# Swapping antibody residues against an endospore appendage protein

The target is the endospore appendages core domain-containing protein from Bacillaceae.

Target sequence: MCGSQGSNLDCCCCPNRVVFQEKICGNLTGPLPVSGTTSFVAWVAPAVNDYFQGTFEIFNAGPAGTISAEVIDTSGTIFPIVATPGNSISVSVNNPASLTIISVPLGTSGTFCINLYKSIFA

Starting antibody Fv, numbered sequentially along each chain: VH: QVQLQQSGPRLVRPSQTLSLTCAISGDSIDNPNQFWSWIRQSPSRGLEWLGRTNARNLGGNYYAVSVKSRITVNPDTSRNQFTLQLNSVTPEDTALYYCARQRLRGKFREALDYWGQGTLVTVSS VL: QSALTQPASVSGSPGQSITISCTGTSSDIGRFNSVSWYQQHPDKAPKVLLYDVSKRPSGVSSRFSGSKSGNTASLTISGLQAEDQADYHCSSLDIGTGFVFGGGTKLTVL

Predicted structure:
């Protein structure tokens, strides 16, 4: 795509930025965390973290008990998710670093789903 | 001006329950922007974060794995205080225990910005 | 055994600058900008000096500064004074365990 080149920063040999979406889902079957652990780590960002946003959903399939989770961003801000039986709760977080499941009671099941977005040069 | 005032016994026998109280002034136990935490300190292990609670159950209770099977941290909104209960203690639980405010949101996020005066608890026969 | 590694002791003369390191992993210091530093004088509770790696609460001298690079955070104390003699602790959020402290550093002012 080489055309006329002005003084702007765009270069015909430089690829455009594109946004990639990634989706990650998994099952949650209580009890979680397993005995001898503090929590169940469902997702962690890579050390070189290009994910600028994510949307994190917890669905509680019931039949009873609540599912508790946390999303933490790179600054250390905690975004709690508490899903009651039969319901989904989602949060959208800038610069997400992790999703951790704090509790799934015995006899409770559900799912988590994560949509992640990063910018790369195409 | 936030102050945390601790109380509780200084001597506990092995196998019994250690129970400490932290009274809060200058803030509310049910402030949605705070966690309320317990920490202990010993020469062999240094500072050890034990766990936290939030009176509105935001983010659930979160306890260190070393004590998770034996610990409970309970808010008491009527008295504006929170308690530590540690069951089945052994001499290895001998330590200086602190309560502290741990910010959930706002300035000093995740820092322990106000600490109690400390309570030295000895576990022995 | 702490999750974050600090030197056991550091010493300096009045007026000098010293640096205390705090080394973790990609699950704590390398992941979050949540490093805090605490000063503890003998027989007293710890007091927060820095939070969010480098920010100072009101009333904390600008002689205290902080930084991090990769998995290592640093506390720098410039213009050492006798009252700076104390224990210094670092902390961070940690994936999986929640919250971790360093082993502590005893600063001696010569």
């Amino acid at each position: 795509m080489c055309g006329s080149q002005g003084s702007n920063l765009d270069c015909c040999c430089c690829p455009n930025r594109v946004v990639f979406q990634e989706k990650i889902c998994g099952n949650l079957t209580g009890p979680l965390p397993v005995s001898g652990t503090t929590s169940f780590v469902a997702w962690v960002a890579p050390a070189v973290n290009d994910y600028f946003q994510g949307t994190f959903e917890i669905f509680n399939a019931g039949p009873a008990g609540t599912i508790s989770a946390e999303v933490i961003d790179t600054s250390g801000t905690i975004f709690p998710i508490v899903a009651t039986p039969g319901n989904s709760i989602s949060v959208s977080v800038n610069n997400p670093a992790s999703l951790t499941i704090i509790s799934v009671p015995l006899g409770t099941s559900g799912t988590f789903c994560i949509n992640l977005y990063k910018s790369i040069f195409a | 001006q936030v102050q945390l005032q601790q109380s509780g016994p200084r001597l506990v026998r092995p196998s019994q329950t250690l129970s400490l109280t932290c009274a809060i002034s200058g803030d509310s136990i049910d402030n949605p922007n705070q966690f309320w935490s317990w920490i202990r300190q010993s020469p062999s292990r240094g500072l050890e974060w034990l766990g936290r609670t939030n009176a509105r159950n935001l983010g659930g209770n979160y306890y260190a794995v070393s004590v998770k099977s034996r610990i409970t941290v309970n808010p008491d909104t009527s008295r504006n205080q929170f308690t530590l209960q540690l069951n089945s203690v052994t001499p290895e639980d001998t330590a200086l225990y602190y309560c502290a405010r741990q910010r959930l949101r706002g300035k000093f996020r995740e820092a322990l910005d106000y600490w109690g005066q400390g309570t030295l608890v000895t576990v022995s026969s | 055994q702490s999750a974050l590694t600090q030197p056991a002791s550091v010493s300096g003369s009045p007026g000098q600058s010293i640096t205390i390191s705090c080394t973790g992993t990609s699950s704590d210091i390398g992941r979050f900008n949540s490093v805090s530093w605490y000063q503890q004088h003998p027989d007293k509770a710890p007091k927060v000096l820095l939070y969010d790696v480098s920010k100072r609460p009101s009333g904390v001298s600008s002689r205290f500064s902080g930084s991090k690079s990769g998995n290592t955070a640093s506390l720098t104390i410039s213009g050492l004074q006798a009252e700076d003699q104390a224990d210094y602790h670092c902390s961070s959020l940690d994936i999986g365990t929640g919250f971790v402290f360093g082993g502590g550093t005893k600063l001696t002012v010569l």

All structures and binding effects here are computed rather than measured, so they may be mistaken.

Design 1. What happens when the starting antibody takes heavy-chain L104I and light-chain N33D? Prediction: it becomes a better predicted binder. Heavy-chain L104 rests against target I78. Isoleucine keeps that contact, reaches target P80 and forms a backbone-to-backbone hydrogen bond with I78. Light-chain D33 retains the backbone bond that asparagine makes with target T74. A closer fit to the nonpolar I78 and P80 may help, though neither swap is tested alone. Both carry forward into the parent sequence, the best design so far.

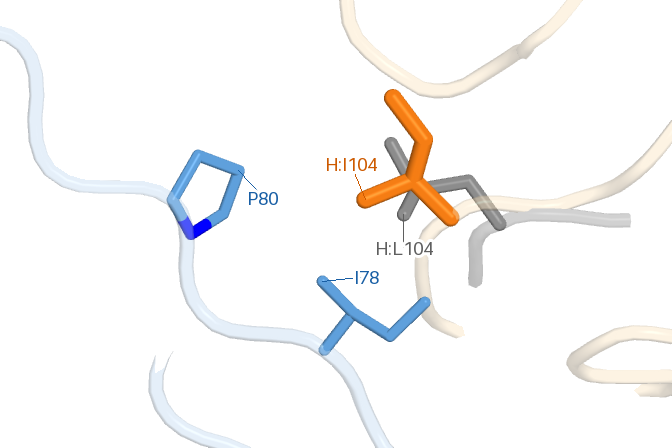
Heavy-chain L104I beside target I78 and P80, with the old side chain in gray, the new one in orange and target residues in blue. These views use one predicted model apiece and draw its polar contacts as dashes; the text goes by what most predictions agree on, which may be fewer bonds.

Design 2. How does the antibody fare with heavy-chain R109E and light-chain R31K? Prediction: the pair is computed to be strongly unfavorable. In the parent sequence, heavy-chain R109 hydrogen-bonds to target S75 and T77, while light-chain R31 bonds to the backbone of target A45 and P46. The variant has no reliable placement on the target, so its contacts are unknown. The charge reversal could be responsible, as could lysine's more limited hydrogen bonding. Neither swap is kept.

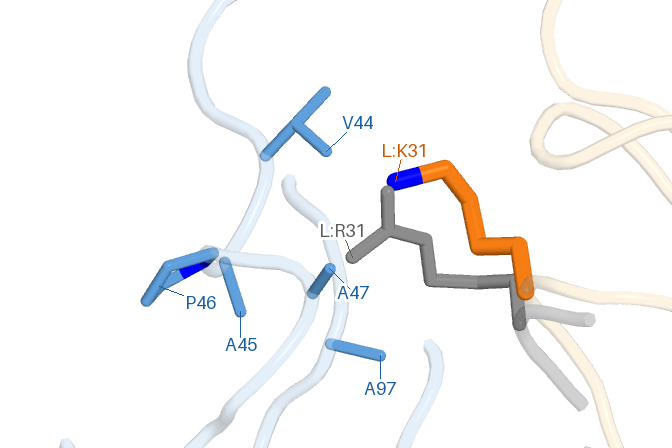
Light-chain R31K, laid onto the parent's pose, near target A45, P46 and A97.

Design 3. What about two light-chain swaps, R31Y and S34D? Prediction: this is a much poorer predicted binder, and the parent sequence stands. Tyrosine removes the charged group that bonds to the backbone of target A45 and P46. Aspartate puts a negative charge where serine only grazes target S75 and G76. Either could disturb this CDR-L1 loop, but no dependable model of the complex emerges to show how.

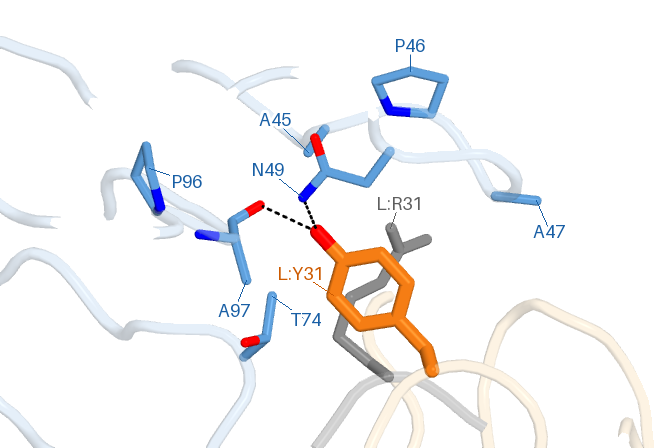
Light-chain R31Y among target residues including A45, P46 and A97.

Design 4. What follows from heavy-chain R109K with light-chain T97E? Prediction: the combination is computed to be favorable. Lysine stays positive and still lies against target T77, although arginine's hydrogen bonds to S75 and T77 disappear. Light-chain T97 hardly reaches target T38, whereas the longer glutamate hydrogen-bonds to it. Heavy-chain V65 also gains a backbone bond to T38 as light-chain G96 loses one. Better anchoring around this target loop is a plausible explanation, and both swaps join the parent sequence.

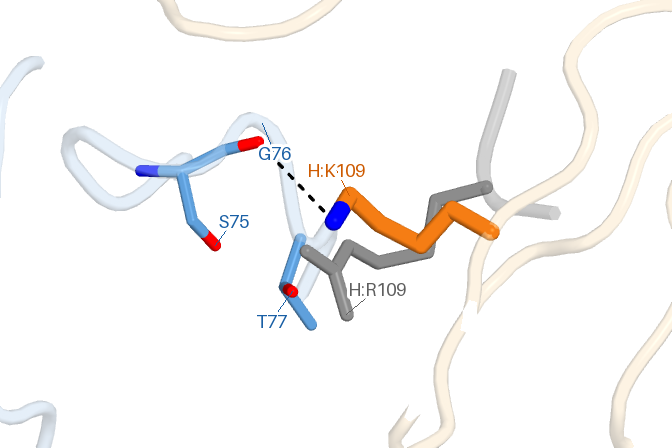
Heavy-chain R109K next to target S75, G76 and T77.

Design 5. How do heavy-chain G60Y and light-chain I95V affect the design? Prediction: together they give a better predicted binder. Glycine, with no side chain, only skims target S68 and V82. Tyrosine lays its ring against target P80 and I102 and hydrogen-bonds to E70. The smaller light-chain valine keeps isoleucine's contacts with target V41, V44 and S98 and adds a backbone hydrogen bond to T100. Either set of new contacts could contribute, and both swaps are kept.

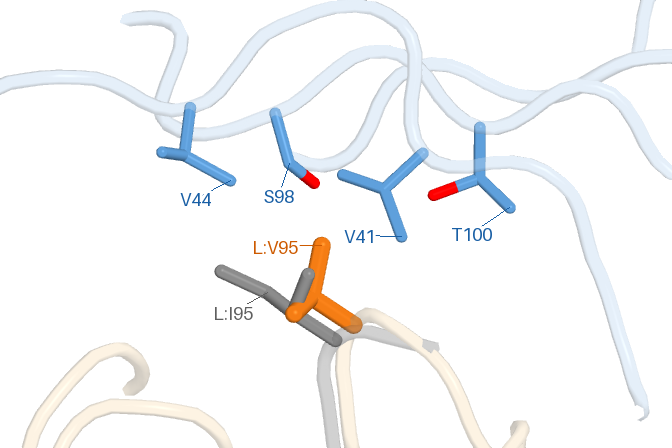
Light-chain I95V with target V41, V44, S98 and T100.

Design 6. What if light-chain R31Y is paired with light-chain F32S? Prediction: the result is a far poorer predicted binder, and it is set aside. In the parent sequence, R31 touches target V44 and bonds to the backbone of A45, while F32 covers target I72 and A97. Serine is probably too small and polar to replace that ring. The variant cannot be placed with confidence, however, and the two swaps cannot be separated.

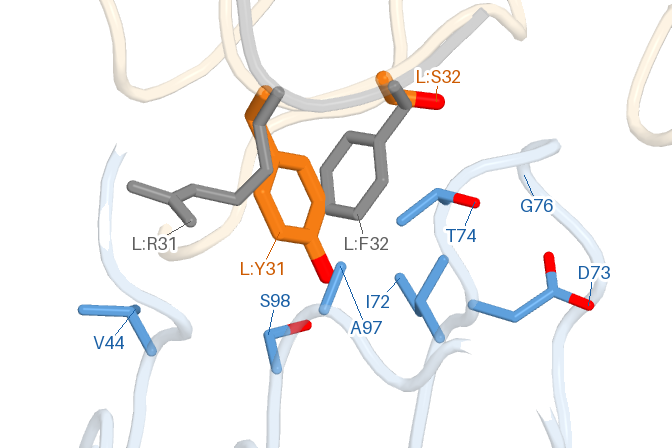
Light-chain R31Y and F32S, overlaid on the parent's pose, near target V44, I72 and A97.

Design 7. What do two aspartates, heavy-chain N57D and light-chain R31D, do? Prediction: they are computed to be highly unfavorable, and neither is retained. Heavy-chain N57 sits against the nonpolar target V82, an awkward neighbor for a charge. At light-chain position 31, aspartate is much shorter than arginine and cannot donate a side-chain hydrogen bond to the backbone of target A45. Both explanations are inferences, since the variant yields no trustworthy bound structure.

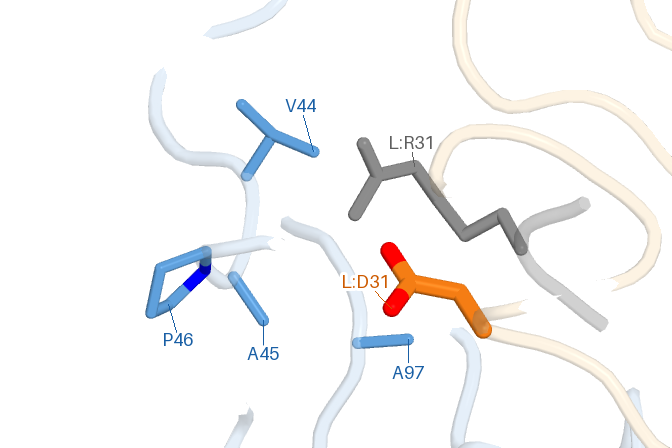
Light-chain R31D alongside target V44, A45, P46 and A97.

Design 8. Where do heavy-chain I104E and light-chain F32S lead? Prediction: to a much poorer predicted binder, so the parent sequence is unchanged. Heavy-chain I104 meets target I78 and P80, and light-chain F32 meets target I72 and A97. The swaps put a charged and a polar side chain at these greasy spots, and the binding position becomes uncertain. Lost hydrophobic contact is a likely cause, though the share of each swap is unknown.

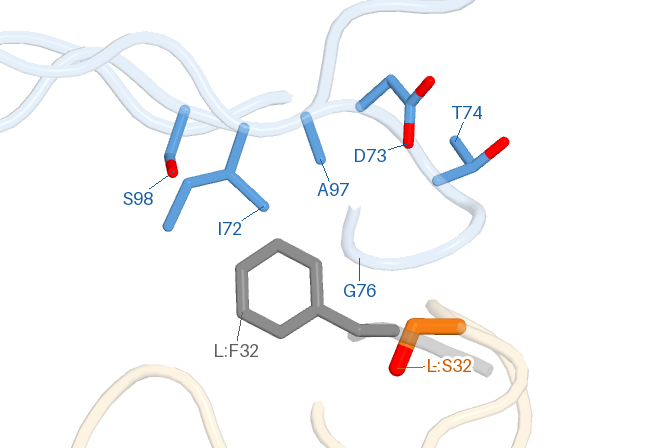
Light-chain F32S with nearby target residues, including I72 and A97.

Design 9. What is the effect of the adjacent heavy-chain swaps G59S and Y60L? Prediction: this is a poorer predicted binder. Serine adds a backbone hydrogen bond to target S68, which glycine only brushes. Leucine keeps target P80 and picks up V82, but gives up tyrosine's bond to E70 and its contact with I102. Heavy-chain framework residues Y62, V65 and K68 also lose some packing. These losses together may outweigh the gains, and both swaps are dropped.

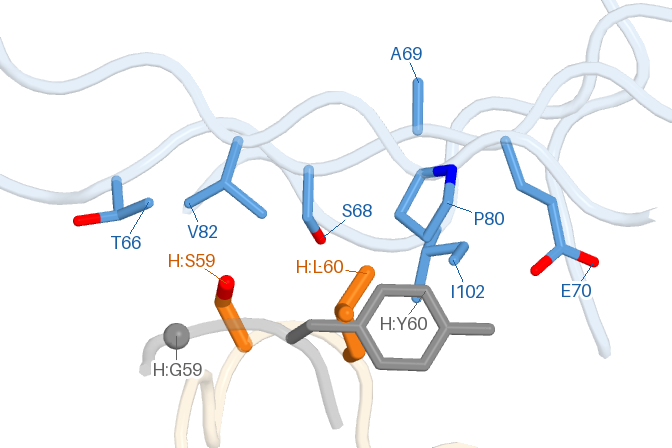
Heavy-chain G59S and Y60L near target S68, E70, P80, V82 and I102.

Design 10. How does heavy-chain N57Y combine with heavy-chain E110N? Prediction: the pair is computed to be favorable. Position 57 trades asparagine's contact with target V82 for tyrosine's with P80, and aromatic rings often sit well against proline. Glutamate scarcely meets target G76, but asparagine, whose amide can donate a hydrogen bond, bonds to its backbone. These gains apparently offset heavy-chain I104 losing both its packing and its backbone bond with target I78. Both swaps enter the parent sequence.

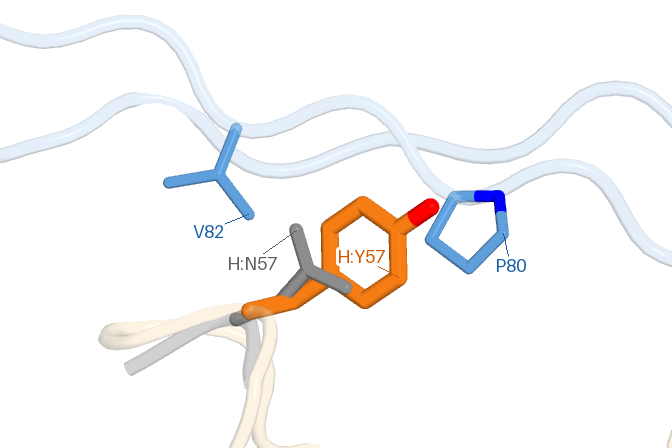
Heavy-chain N57Y beside target P80 and V82.

Design 11. What comes of light-chain D33S and L93I? Prediction: computed binding is about the same, and the parent sequence stays. Serine loses aspartate's backbone bond with target T74. Isoleucine keeps leucine's contacts with target I72 and G76 but no longer packs against I78. The T74 bond appears dispensable here, and position 93 seems to accept another hydrophobic side chain of the same size.

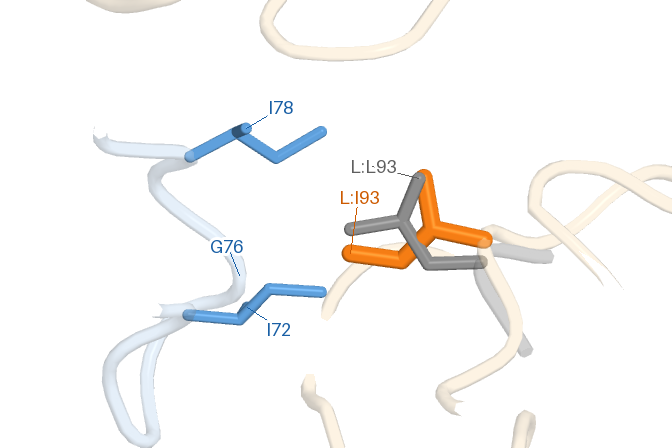
Light-chain L93I facing target I72, G76 and I78.

Design 12. What about heavy-chain F35L together with heavy-chain N61D? Prediction: the swaps are computed to be roughly neutral and are not adopted. Phenylalanine lies against target I78 and P80, while leucine only grazes I78. Position 61 makes little contact with target I102 in either form. Heavy-chain G59 gains a backbone bond to target S68, and heavy-chain Y60 gains packing against target E70 and V82, which may make up for the missing ring.

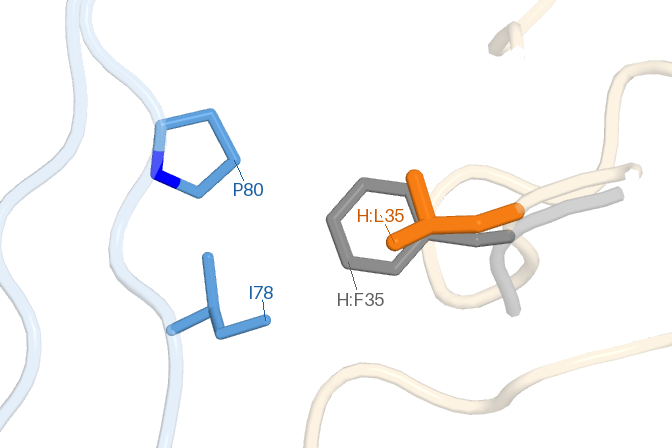
Heavy-chain F35L with target I78 and P80.

Design 13. How does the antibody respond to heavy-chain R105Q and light-chain V95T? Prediction: it is a comparable predicted binder, so the parent sequence is retained. Heavy-chain position 105 stays at the fringe, near target T77. Threonine is shaped like valine but more polar, and it touches target V41 in place of valine's contacts with V44, S98 and T100. Light-chain R31 also loses its bond to target A45 while gaining contact with A97. The contacts do not clearly explain why this balances out.

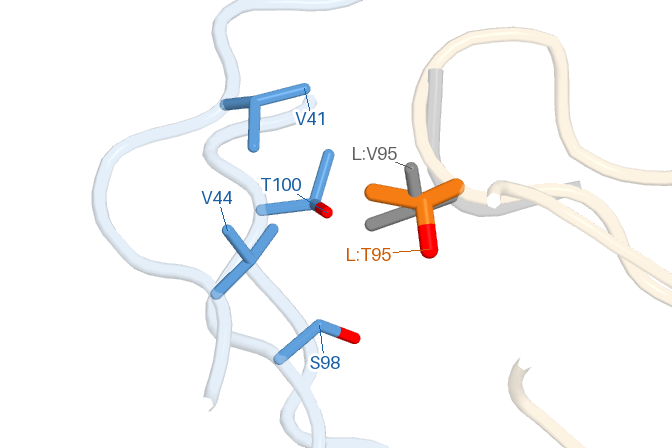
Light-chain V95T among target V41, V44, S98 and T100.

Design 14. What if heavy-chain Y60L comes with light-chain G96P? Prediction: there is little change in computed binding, and neither swap is kept. Leucine again holds target P80 but loses E70 and I102. Light-chain position 96 shifts its backbone bond from target S39 to T38, while heavy-chain Y62 and K68 gain hydrogen bonds to target S39 and T37, respectively. Comparison with design 9 suggests that Y60L is either cheap in itself or compensated here.

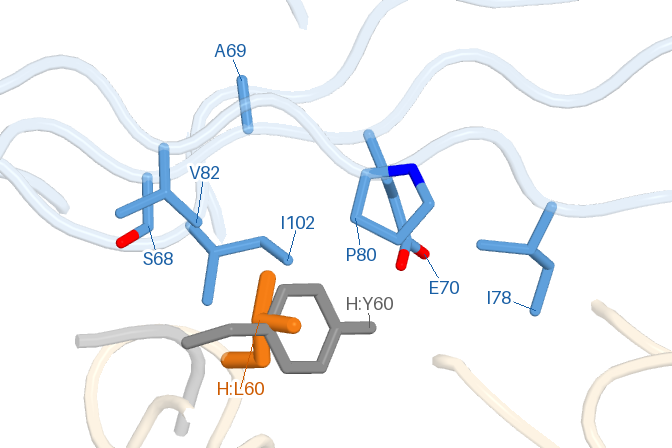
Heavy-chain Y60L near target E70, P80, V82 and I102.

Design 15. What do heavy-chain R105H and light-chain L93D bring? Prediction: the pair is computed to be strongly unfavorable and is discarded. Histidine, like arginine, hardly touches target T77. Light-chain L93 nestles against target I72, G76 and I78, while aspartate makes only glancing contact with them. Because heavy-chain position 105 is peripheral and tolerates glutamine in design 13, the likelier cause is a charge facing this nonpolar patch, though that swap is not isolated.

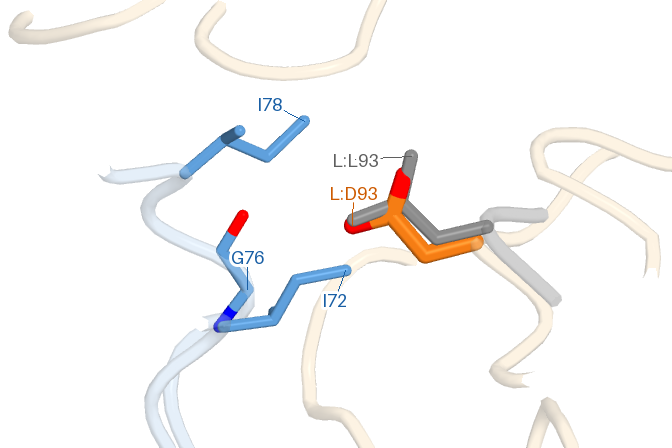
Light-chain L93D beside target I72, G76 and I78.

The best overall is design 10, a far better predicted binder than the starting antibody, with a confidently modelled interface. It carries heavy-chain N57Y, G60Y, L104I, R109K and E110N, plus light-chain N33D, I95V and T97E.

Final sequence: VH: QVQLQQSGPRLVRPSQTLSLTCAISGDSIDNPNQFWSWIRQSPSRGLEWLGRTNARYLGYNYYAVSVKSRITVNPDTSRNQFTLQLNSVTPEDTALYYCARQRIRGKFKNALDYWGQGTLVTVSS VL: QSALTQPASVSGSPGQSITISCTGTSSDIGRFDSVSWYQQHPDKAPKVLLYDVSKRPSGVSSRFSGSKSGNTASLTISGLQAEDQADYHCSSLDVGEGFVFGGGTKLTVL

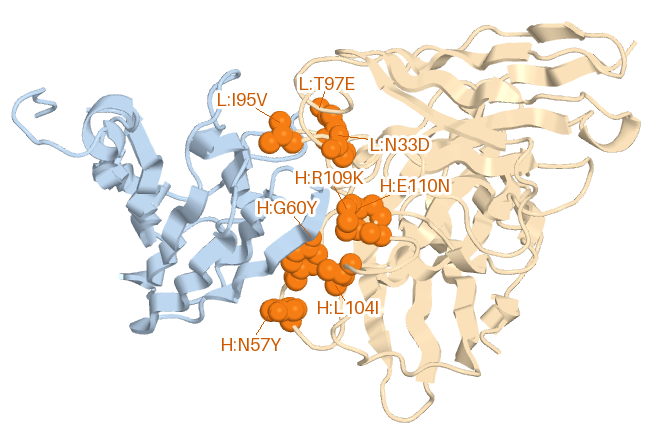
The final complex, with the target in pale blue, the antibody in pale orange and side chains that differ from the start as orange spheres.

The predictions favor a binder that covers the target's nonpolar strand residues. Light-chain F32 and a leucine or isoleucine at light-chain position 93 cover target I72. Heavy-chain F35, Y57 and Y60 surround target P80, although leucine can stand in for F35 or Y60 in some combinations. Light-chain position 95 suits a compact, branched side chain near target V41 and V44.

Around this core, they favor well-placed polar groups. Heavy-chain R52 forms a salt bridge with target E70, a pairing no swap tests. Heavy-chain K109 and N110 bond to the backbone of target S75 and G76, and light-chain R31 to that of target A45. Light-chain E97 and heavy-chain framework residues Y62, V65 and K68 hold the loop around target T38.

The predictions argue against replacing light-chain R31, putting serine at light-chain position 32, or placing acidic side chains at light-chain position 93 or heavy-chain positions 57, 104 and 109. All these warnings come from paired swaps, so some may reflect the partner. The most consistent concerns light-chain R31: every design that replaces it, even with lysine, is a far poorer predicted binder.